A surface crowded with carboxylates poses an awkward chemical problem for a binder. Aspartate and glutamate are well solvated, so covering them is costly unless hydrogen bonds or positive charges replace the lost water. The site studied here, on a GyrI-like small molecule binding domain-containing protein from Alphaproteobacteria, offered many such groups, with a little nonpolar surface among them.

The target sequence was: MGLFDFFGGGKKSEAKSGVLEVAWSKNAAGKFRRLPFVELAKENVSGVSAIYVIWHGGVKPGWVYVGMAEDLAMDITDAKQSSEIMSYDMRGGVFITWQTFPAKIAPGVFAFLSDVLQPEVRNPEVDMYMNKEHVKVLPPGYTKESFSRLIG

The starting design, a 70-residue minibinder, was: NKIKILIYQVEKFIRISKNILKALKNAIKKLKKAKNGKKAEKIKKKIKKIIEFFIRLEKSFIKKVKIALQ

Modelled complex:
Amino acid sequence: MGLFDFFGGGKKSEAKSGVLEVAWSKNAAGKFRRLPFVELAKENVSGVSAIYVIWHGGVKPGWVYVGMAEDLAMDITDAKQSSEIMSYDMRGGVFITWQTFPAKIAPGVFAFLSDVLQPEVRNPEVDMYMNKEHVKVLPPGYTKESFSRLIG
Amino acid sequence: NKIKILIYQVEKFIRISKNILKALKNAIKKLKKAKNGKKAEKIKKKIKKIIEFFIRLEKSFIKKVKIALQ
């Protein structure tokens, strides 16, 4: 039984050769959150270890940052104060999502997402995990089909 | 709130720095045992990469601390 079985809703997900589906966090309206407007008191993310992904919208969307938080509330606060990250808000808004992963696979997910997304603002912590075995997951907003076309 | 962020960043930096120091100590032990120049050169390149990583991490840490201290 693989660690990824917990992400496969009513259908058990197997890590055969595919990319695992992830329930990236959305607000109550089912939409991804605008980073500047995240209200930490309402999110229950204090002390939560998670992988988070930041991107910007607009006519030409792009990935901004990938992080592996020990305390997600602290990382979100830091991101909201980062001029490097927040400078992208003028390009159609800056958005964030996150998800928890078992501690044994979180570094592999972080390494995979950092590599495949190539975010504009580099997280220097990624250097600790460059040789880590990747754990393939669907990035926010992708289906297995659309992601397969992206990575070829 | 700035104090909480500062503590978080400092504690994180200390933990990662300890891991980096351990990696450097191990690399130095291997360098002392290297029997030929080709082996020694490979280890020296690894040490250089570890040091370059630490410099990048330090720069990121300083940026976050400067914001918290403003």

What is described here as a structure or an effect on binding was predicted by computation, not measured.

The binder presented two helices. On the first, Lys4, Ile5 and Tyr8 lay around the target's Met74 and Thr77, with Tyr8 also hydrogen bonding to Asp75 and the backbone of Glu70 and Asp71. Further along, Lys12 and Arg15 paired with the target's Glu125 and Glu70, and Ile16 met Met128. The second helix ran from the target's Asp127 and Met128, past Pro124, to Asp78, Gln81 and Glu84. Each variant was built on, and compared with, the best design so far, called the current lead. Mutations always refer to the binder.

The first variant combined Gln9Phe and Phe53Tyr. Gln9 had only grazed the target's Asp78, while Phe53 had rested against Asp127 and Met128. Predicted affinity was essentially unchanged, and the starting design stayed the lead. The binder adopted a different pose, however, with Phe9 against the target's Glu125 and Met128 and Tyr53 against Met74. A similar outcome in another arrangement said little about either side chain in the original one.

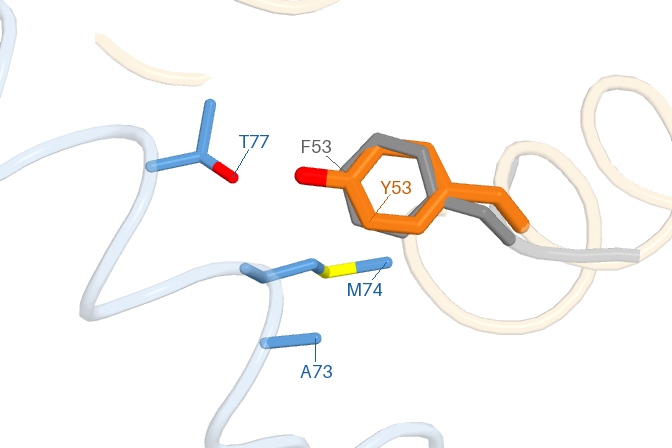
Phe53Tyr near the target's Ala73, Met74 and Thr77, with the old binder laid onto the new pose; in close-ups the old side chain is gray, the new one orange and target residues blue. Each close-up shows one of several predicted models, with close polar atoms joined by dashes; the description keeps to bonds found in a majority of the models.

Next, Phe53Asn replaced that same ring beside the target's Asp127 and Met128, and Ile67Leu altered the second-helix residue lying against Gln81. The pair came out level in the prediction and was not kept. Asn53 hydrogen bonded to Asp127, Leu67 still met Gln81, and the binder's Leu57 gained contact with Pro124 and Glu125. These gains may have offset the loss of the ring.

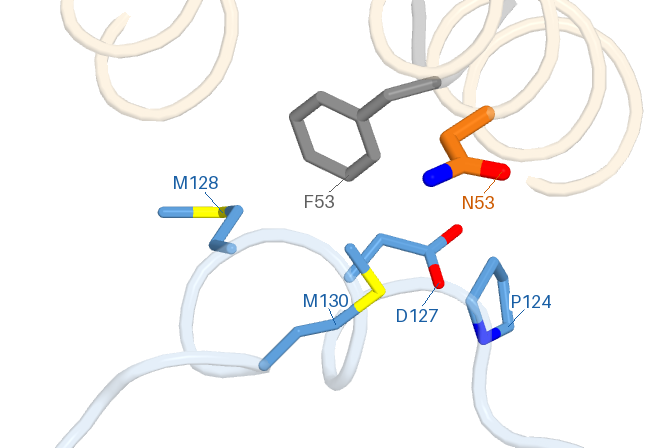
Phe53Asn with the target's Pro124, Asp127, Met128 and Met130.

Ile16Leu and Leu57Ile exchanged isomers on both helices. Ile16 had leaned on the target's Glu125 and Met128, and Leu57 had just reached Glu125. No appreciable change in affinity was expected, so the lead stood. Leu16 kept the same partners and Ile57 settled against Pro124 and Glu125, suggesting that this patch accepted either branching pattern.

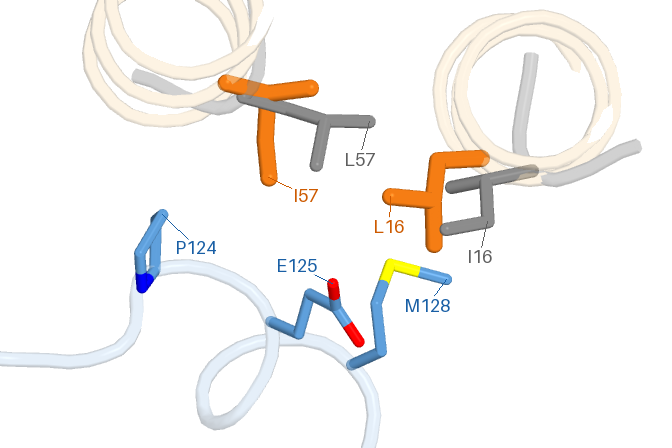
Ile16Leu and Leu57Ile beside the target's Pro124, Glu125 and Met128.

Ile5Lys put a positive charge where isoleucine had touched the target's Thr77. The variant was expected to be a weaker binder and was dropped. It could not be placed reliably on the target, so its contacts were unknown. Even on an acidic surface, this particular spot may have favored a hydrocarbon side chain over a charge that needs water or a partner.

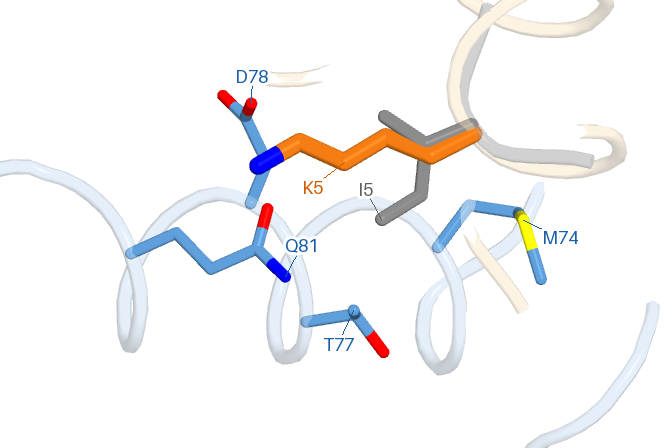
Ile5Lys near the target's Met74, Thr77, Asp78 and Gln81, with the variant laid onto the earlier design's pose.

Asn36Asp, in the binder's loop, was paired with Lys66Arg in the second helix. Neither original residue had a persistent contact with the target. The prediction put the variant about even with the current lead, which was retained. The replacements also stayed clear of the interface, consistent with their lack of effect.

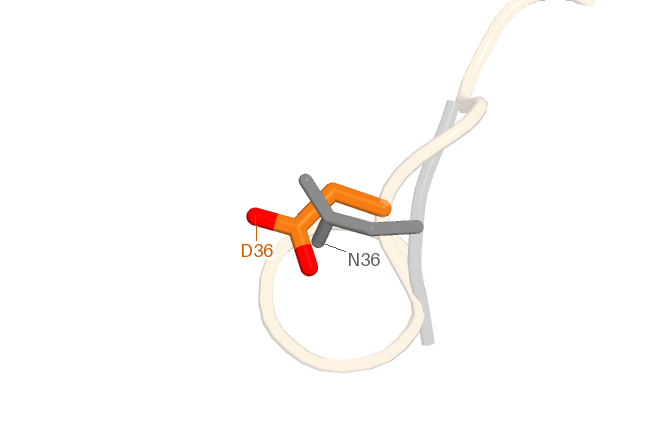
Asn36Asp, with the old binder laid onto the new pose and no target residue close enough to draw.

Ala68Thr changed a residue near the end of the second helix that had made no lasting contact with the target. This mutation was expected to enhance affinity, and the variant became the current lead. Thr68 brushed the target's Gln81, while the binder's Tyr8 lost its packing against Asp75 but kept the hydrogen bond. Threonine's extra reach and hydroxyl could suit a glutamine neighbor, though so faint a contact did not fully explain the gain.

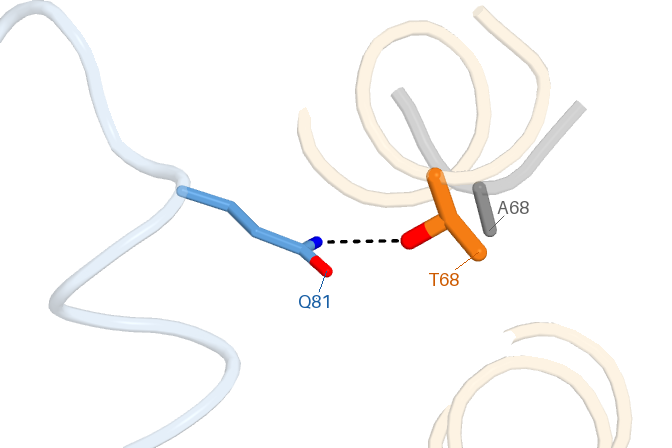
Ala68Thr next to the target's Gln81.

In this lead, Ile5 lay against the target's Met74 and Thr77, and Ile5Thr was tried there. It came out behind in the prediction and was discarded. Thr5 made only glancing contact with Met74, Thr77 and Asp78. Threonine branches like isoleucine but is shorter and more polar, so it probably covered the methionine less well.

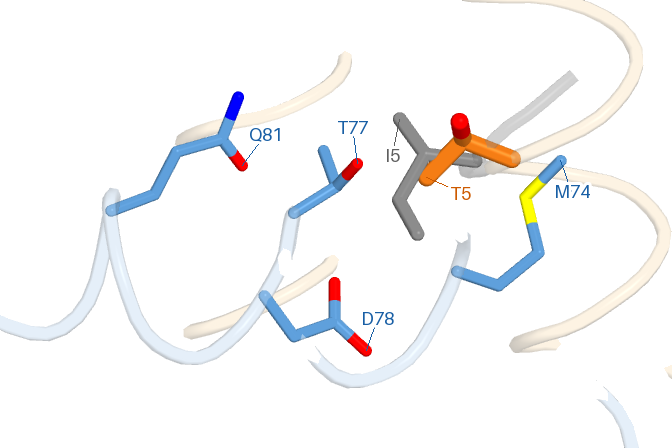
Ile5Thr with the target's Met74, Thr77, Asp78 and Gln81.

Tyr8Ile and Phe53Ile then replaced an aromatic ring on each helix. Tyr8 had lain over the target's Asp71 and Met74, hydrogen bonding to Asp75 and the Asp71 backbone, and Phe53 had covered Asp127 and Met128. Together they were expected to reduce affinity sharply, and both were set aside. No dependable pose emerged, and this variant alone could not apportion the loss.

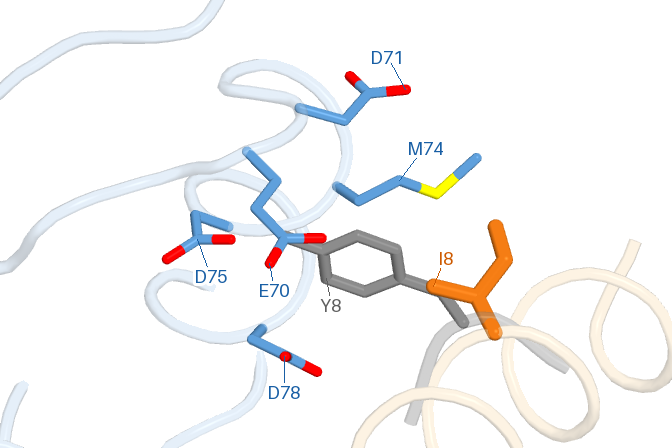
Tyr8Ile near the target's Glu70, Asp71, Met74, Asp75 and Asp78, with the variant laid onto the earlier design's pose.

Tyr8Ile was then made by itself, removing the same tyrosine contacts while leaving Phe53 intact. It too fell far behind in the prediction and was rejected. The pose was again uncertain. This mutation was therefore sufficient for a large predicted loss, plausibly because isoleucine has neither a flat ring nor a hydrogen-bonding group.

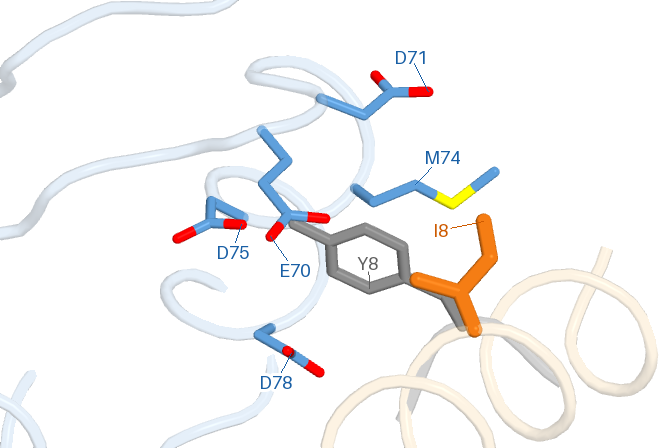
Tyr8Ile alone, laid onto the earlier design's pose, beside the target's Glu70, Asp71, Met74, Asp75 and Asp78.

Tyr8Met offered a longer, flexible side chain in place of the ring that spanned the target's Asp71, Met74 and Asp75. A weaker binder was expected, though by a smaller margin than with isoleucine, and Tyr8 stayed. There was no trustworthy pose to inspect. Methionine might have mimicked some of the ring's packing, but could not donate its hydrogen bonds.

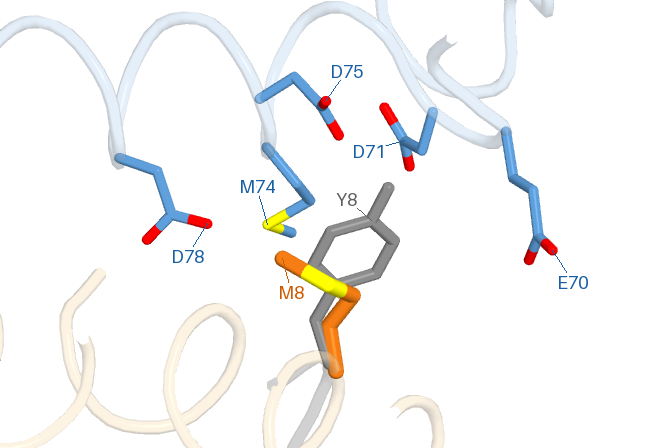
Tyr8Met, laid onto the earlier design's pose, with the target's Glu70, Asp71, Met74, Asp75 and Asp78.

Ile16Lys and Arg56Lys came together. Ile16 had contacted the target's Met128, while Arg56 had formed a salt bridge with Asp127, close to the like charge of Arg122. The variant was expected to be a much weaker binder and went no further. Its placement was unresolved. A charge against the methionine or an altered salt bridge could each have been responsible.

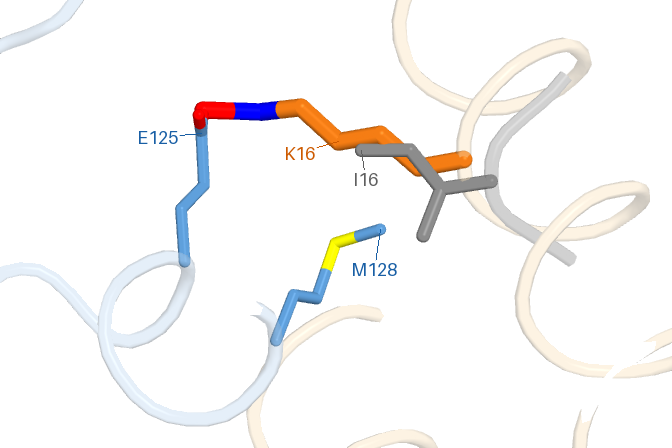
Ile16Lys with the target's Glu125 and Met128.

Tyr8His substituted a smaller polar ring for the tyrosine bonded to the target's Asp75 and Asp71 backbone. It came out neither ahead nor behind in the prediction, leaving the lead in place. The pose changed, and His8 lay against the target's Pro124 and Glu125. Histidine thus seemed to support another arrangement, and did not show that it could do tyrosine's job in the original one.

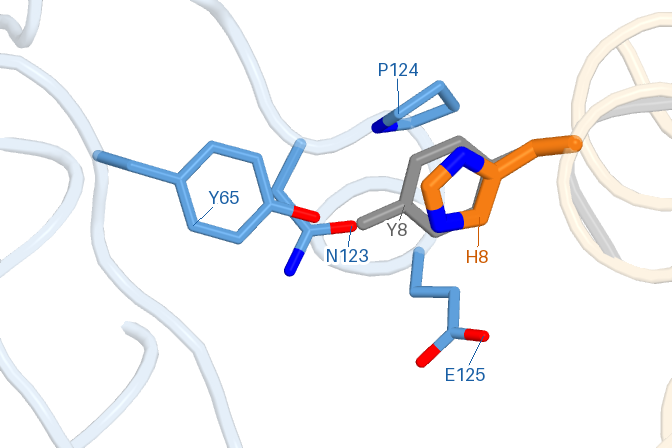
Tyr8His near the target's Tyr65, Asn123, Pro124 and Glu125, with the old binder laid onto the new pose.

Ile5Leu moved the branch point of the side chain touching the target's Met74 and Thr77. The result was expected to be a stronger binder and took over as the current lead. Leu5 contacted only Met74, so the gain did not come from additional partners. Leucine may have fitted the methionine better, and it generally favors a helix more than isoleucine does.

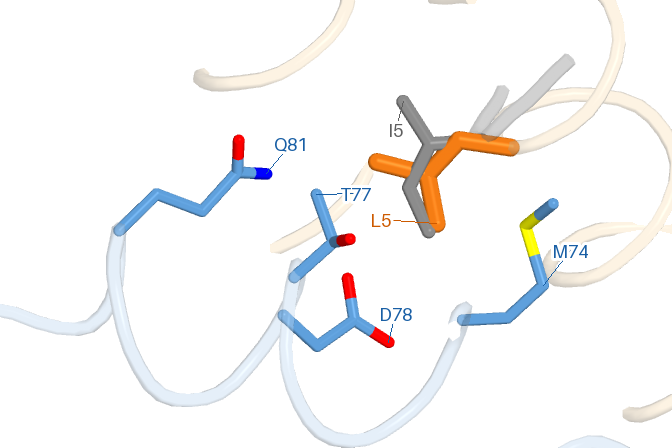
Ile5Leu beside the target's Met74, Thr77, Asp78 and Gln81.

Leu5Met and Lys12His followed. Leu5 had sat against the target's Met74, and Lys12 had made salt bridges with Asp75 and Glu125. Predicted affinity hardly moved, and neither mutation was adopted. The binder took a different pose in which neither new residue held a consistent contact, so the result did not establish that the original contacts were dispensable.

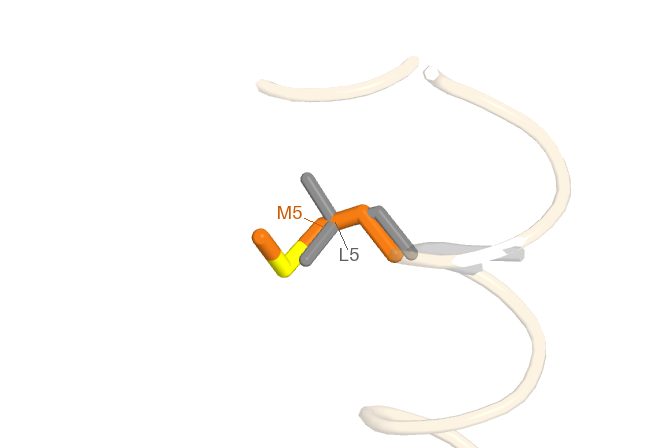
Leu5Met, with the old binder laid onto the new pose and no target residue near enough to show.

Tyr8Lys was combined with Lys63Arg. Tyr8 had packed against the target's Asp71, Met74 and Asp75, with hydrogen bonds to Asp75 and the Glu70 and Asp71 backbone, and Lys63 had paired with Glu84. Affinity was expected to drop steeply, so the lead was unchanged. No pose could be assigned with confidence. Earlier variants made the loss of the ring the likelier cause, although Lys63Arg was never tested alone.

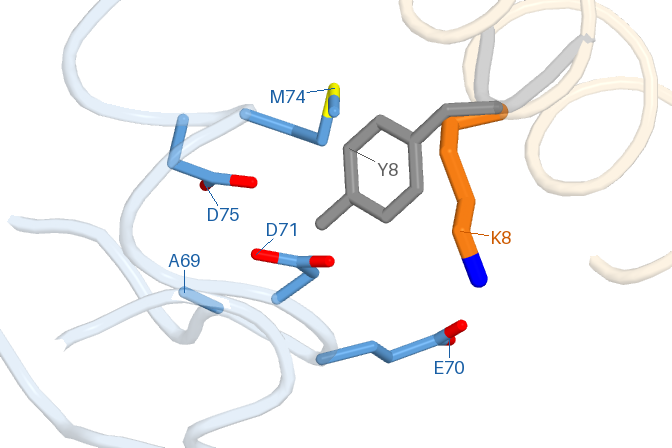
Tyr8Lys near the target's Ala69, Glu70, Asp71, Met74 and Asp75, with the variant laid onto the earlier design's pose.

Leu57Ile returned, now with Ser60Asp. Leu57 had rested on the target's Pro124, which Ser60 only skimmed. This pair came out ahead in the prediction, and both mutations were carried forward. Ile57 reached Pro124 and Glu125, and Asp60 made fuller contact with Pro124. Better coverage of the proline may have helped, despite the added negative charge. Leu57Ile had earlier been part of a neutral pair, but a different partner and background prevented crediting Ser60Asp alone.

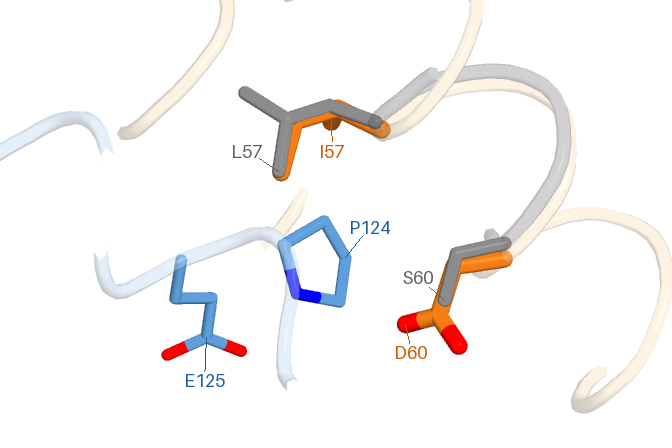
Leu57Ile and Ser60Asp with the target's Pro124 and Glu125.

Lys12Arg and Lys46Glu were made on that new lead. Lys12 had bridged the target's Asp75 and Glu125, whereas Lys46 had no regular partner on the target. The combination was expected to enhance affinity and became the current lead. Arg12 preserved the salt bridges and added a hydrogen bond to the backbone of the target's Met68, while Glu46 remained away from the interface. Arginine's broad guanidinium group, able to serve several acceptors at once, was the likelier explanation, but its effect was not isolated.

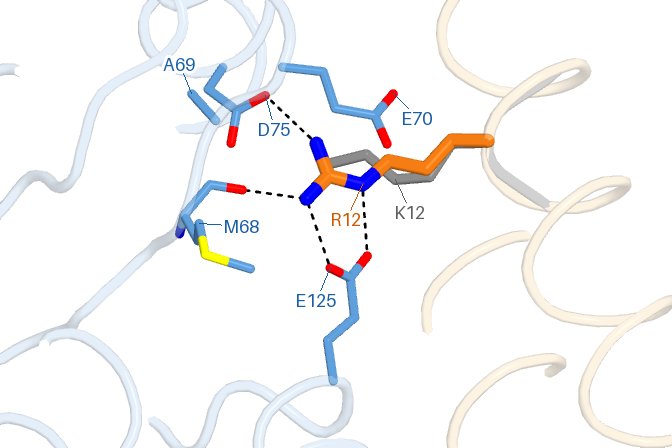
Lys12Arg among the target's Met68, Ala69, Glu70, Asp75 and Glu125, with the old binder laid onto the new pose.

Arg56Asn removed the charge that had paired with the target's Asp127 while sitting near Arg122. The variant was expected to bind about as well as the current lead and was not taken up. Asn56 only lightly touched Pro124. Losing an attraction and a repulsion together may have roughly canceled out.

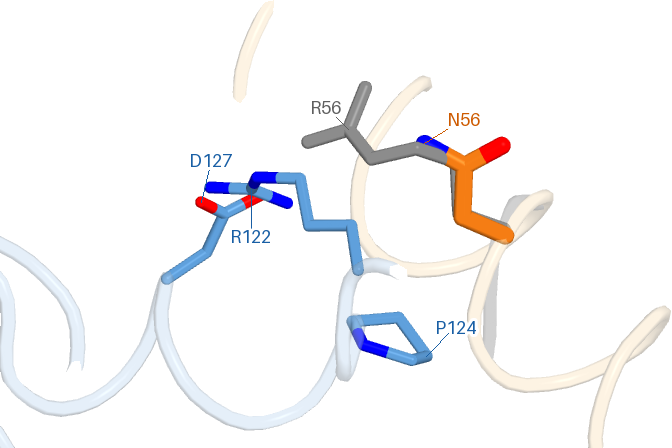
Arg56Asn with the target's Arg122, Pro124 and Asp127.

Arg56Lys kept a positive charge at that same spot between the target's Asp127 and Arg122. The prediction showed no real difference, and Arg56 remained. Lys56 was still near Arg122 but lacked the salt bridge, so that bridge apparently contributed little. This also pointed to Ile16Lys as the likelier source of the earlier large loss, although the lead had changed in between.

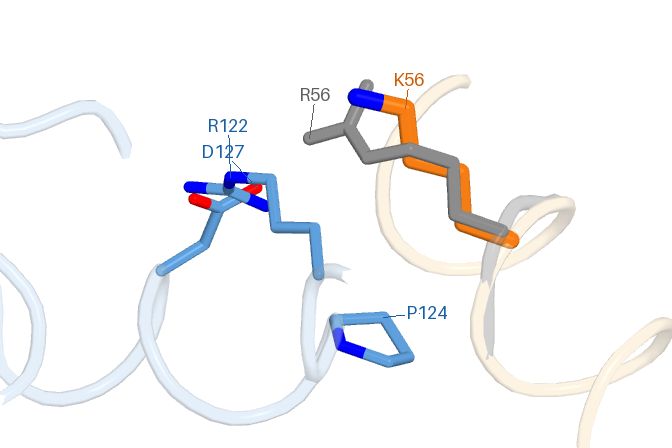
Arg56Lys with the target's Arg122, Pro124 and Asp127.

The best design overall carried Ile5Leu, Lys12Arg, Lys46Glu, Leu57Ile, Ser60Asp and Ala68Thr. It was expected to be a much stronger binder than the starting design, and its interface was modeled with confidence. In it, Thr68 hydrogen bonded to the target's Gln81, and the binder's unchanged Gln9 to Asp78.

Its sequence was: NKIKLLIYQVERFIRISKNILKALKNAIKKLKKAKNGKKAEKIKKEIKKIIEFFIRIEKDFIKKVKITLQ

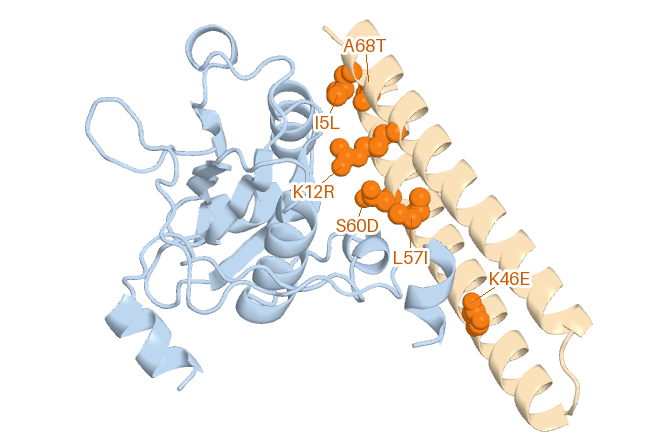
The whole final complex, with the target pale blue, the binder pale orange and side chains that differ from the start as orange spheres.

Against this target, the predictions favored a first helix that matched each patch closely. Tyrosine at binder position 8 had the clearest support, laying a ring against the target's Met74 while hydrogen bonding to Asp75 and the nearby backbone. Position 5 favored leucine beside the same methionine. Arginine at 12, between the target's Asp75 and Glu125, and a branched hydrocarbon at 16, against Met128, were also favored, though on evidence from paired mutations.

On the second helix, the predictions favored Ile57 and Asp60 together over the target's Pro124, and threonine at 68 beside Gln81. Position 56 was permissive, and 53 accepted asparagine in one pairing. The salt bridges from the binder's Arg15 and Lys63 to Glu70 and Glu84 were present in the final design, but their value was not separately tested. The changes to avoid were nonaromatic replacements at 8, lysine or threonine at 5, and probably lysine at 16. Positive charge appeared useful where it met carboxylates directly, and a poor substitute for the side chains covering the target's methionines.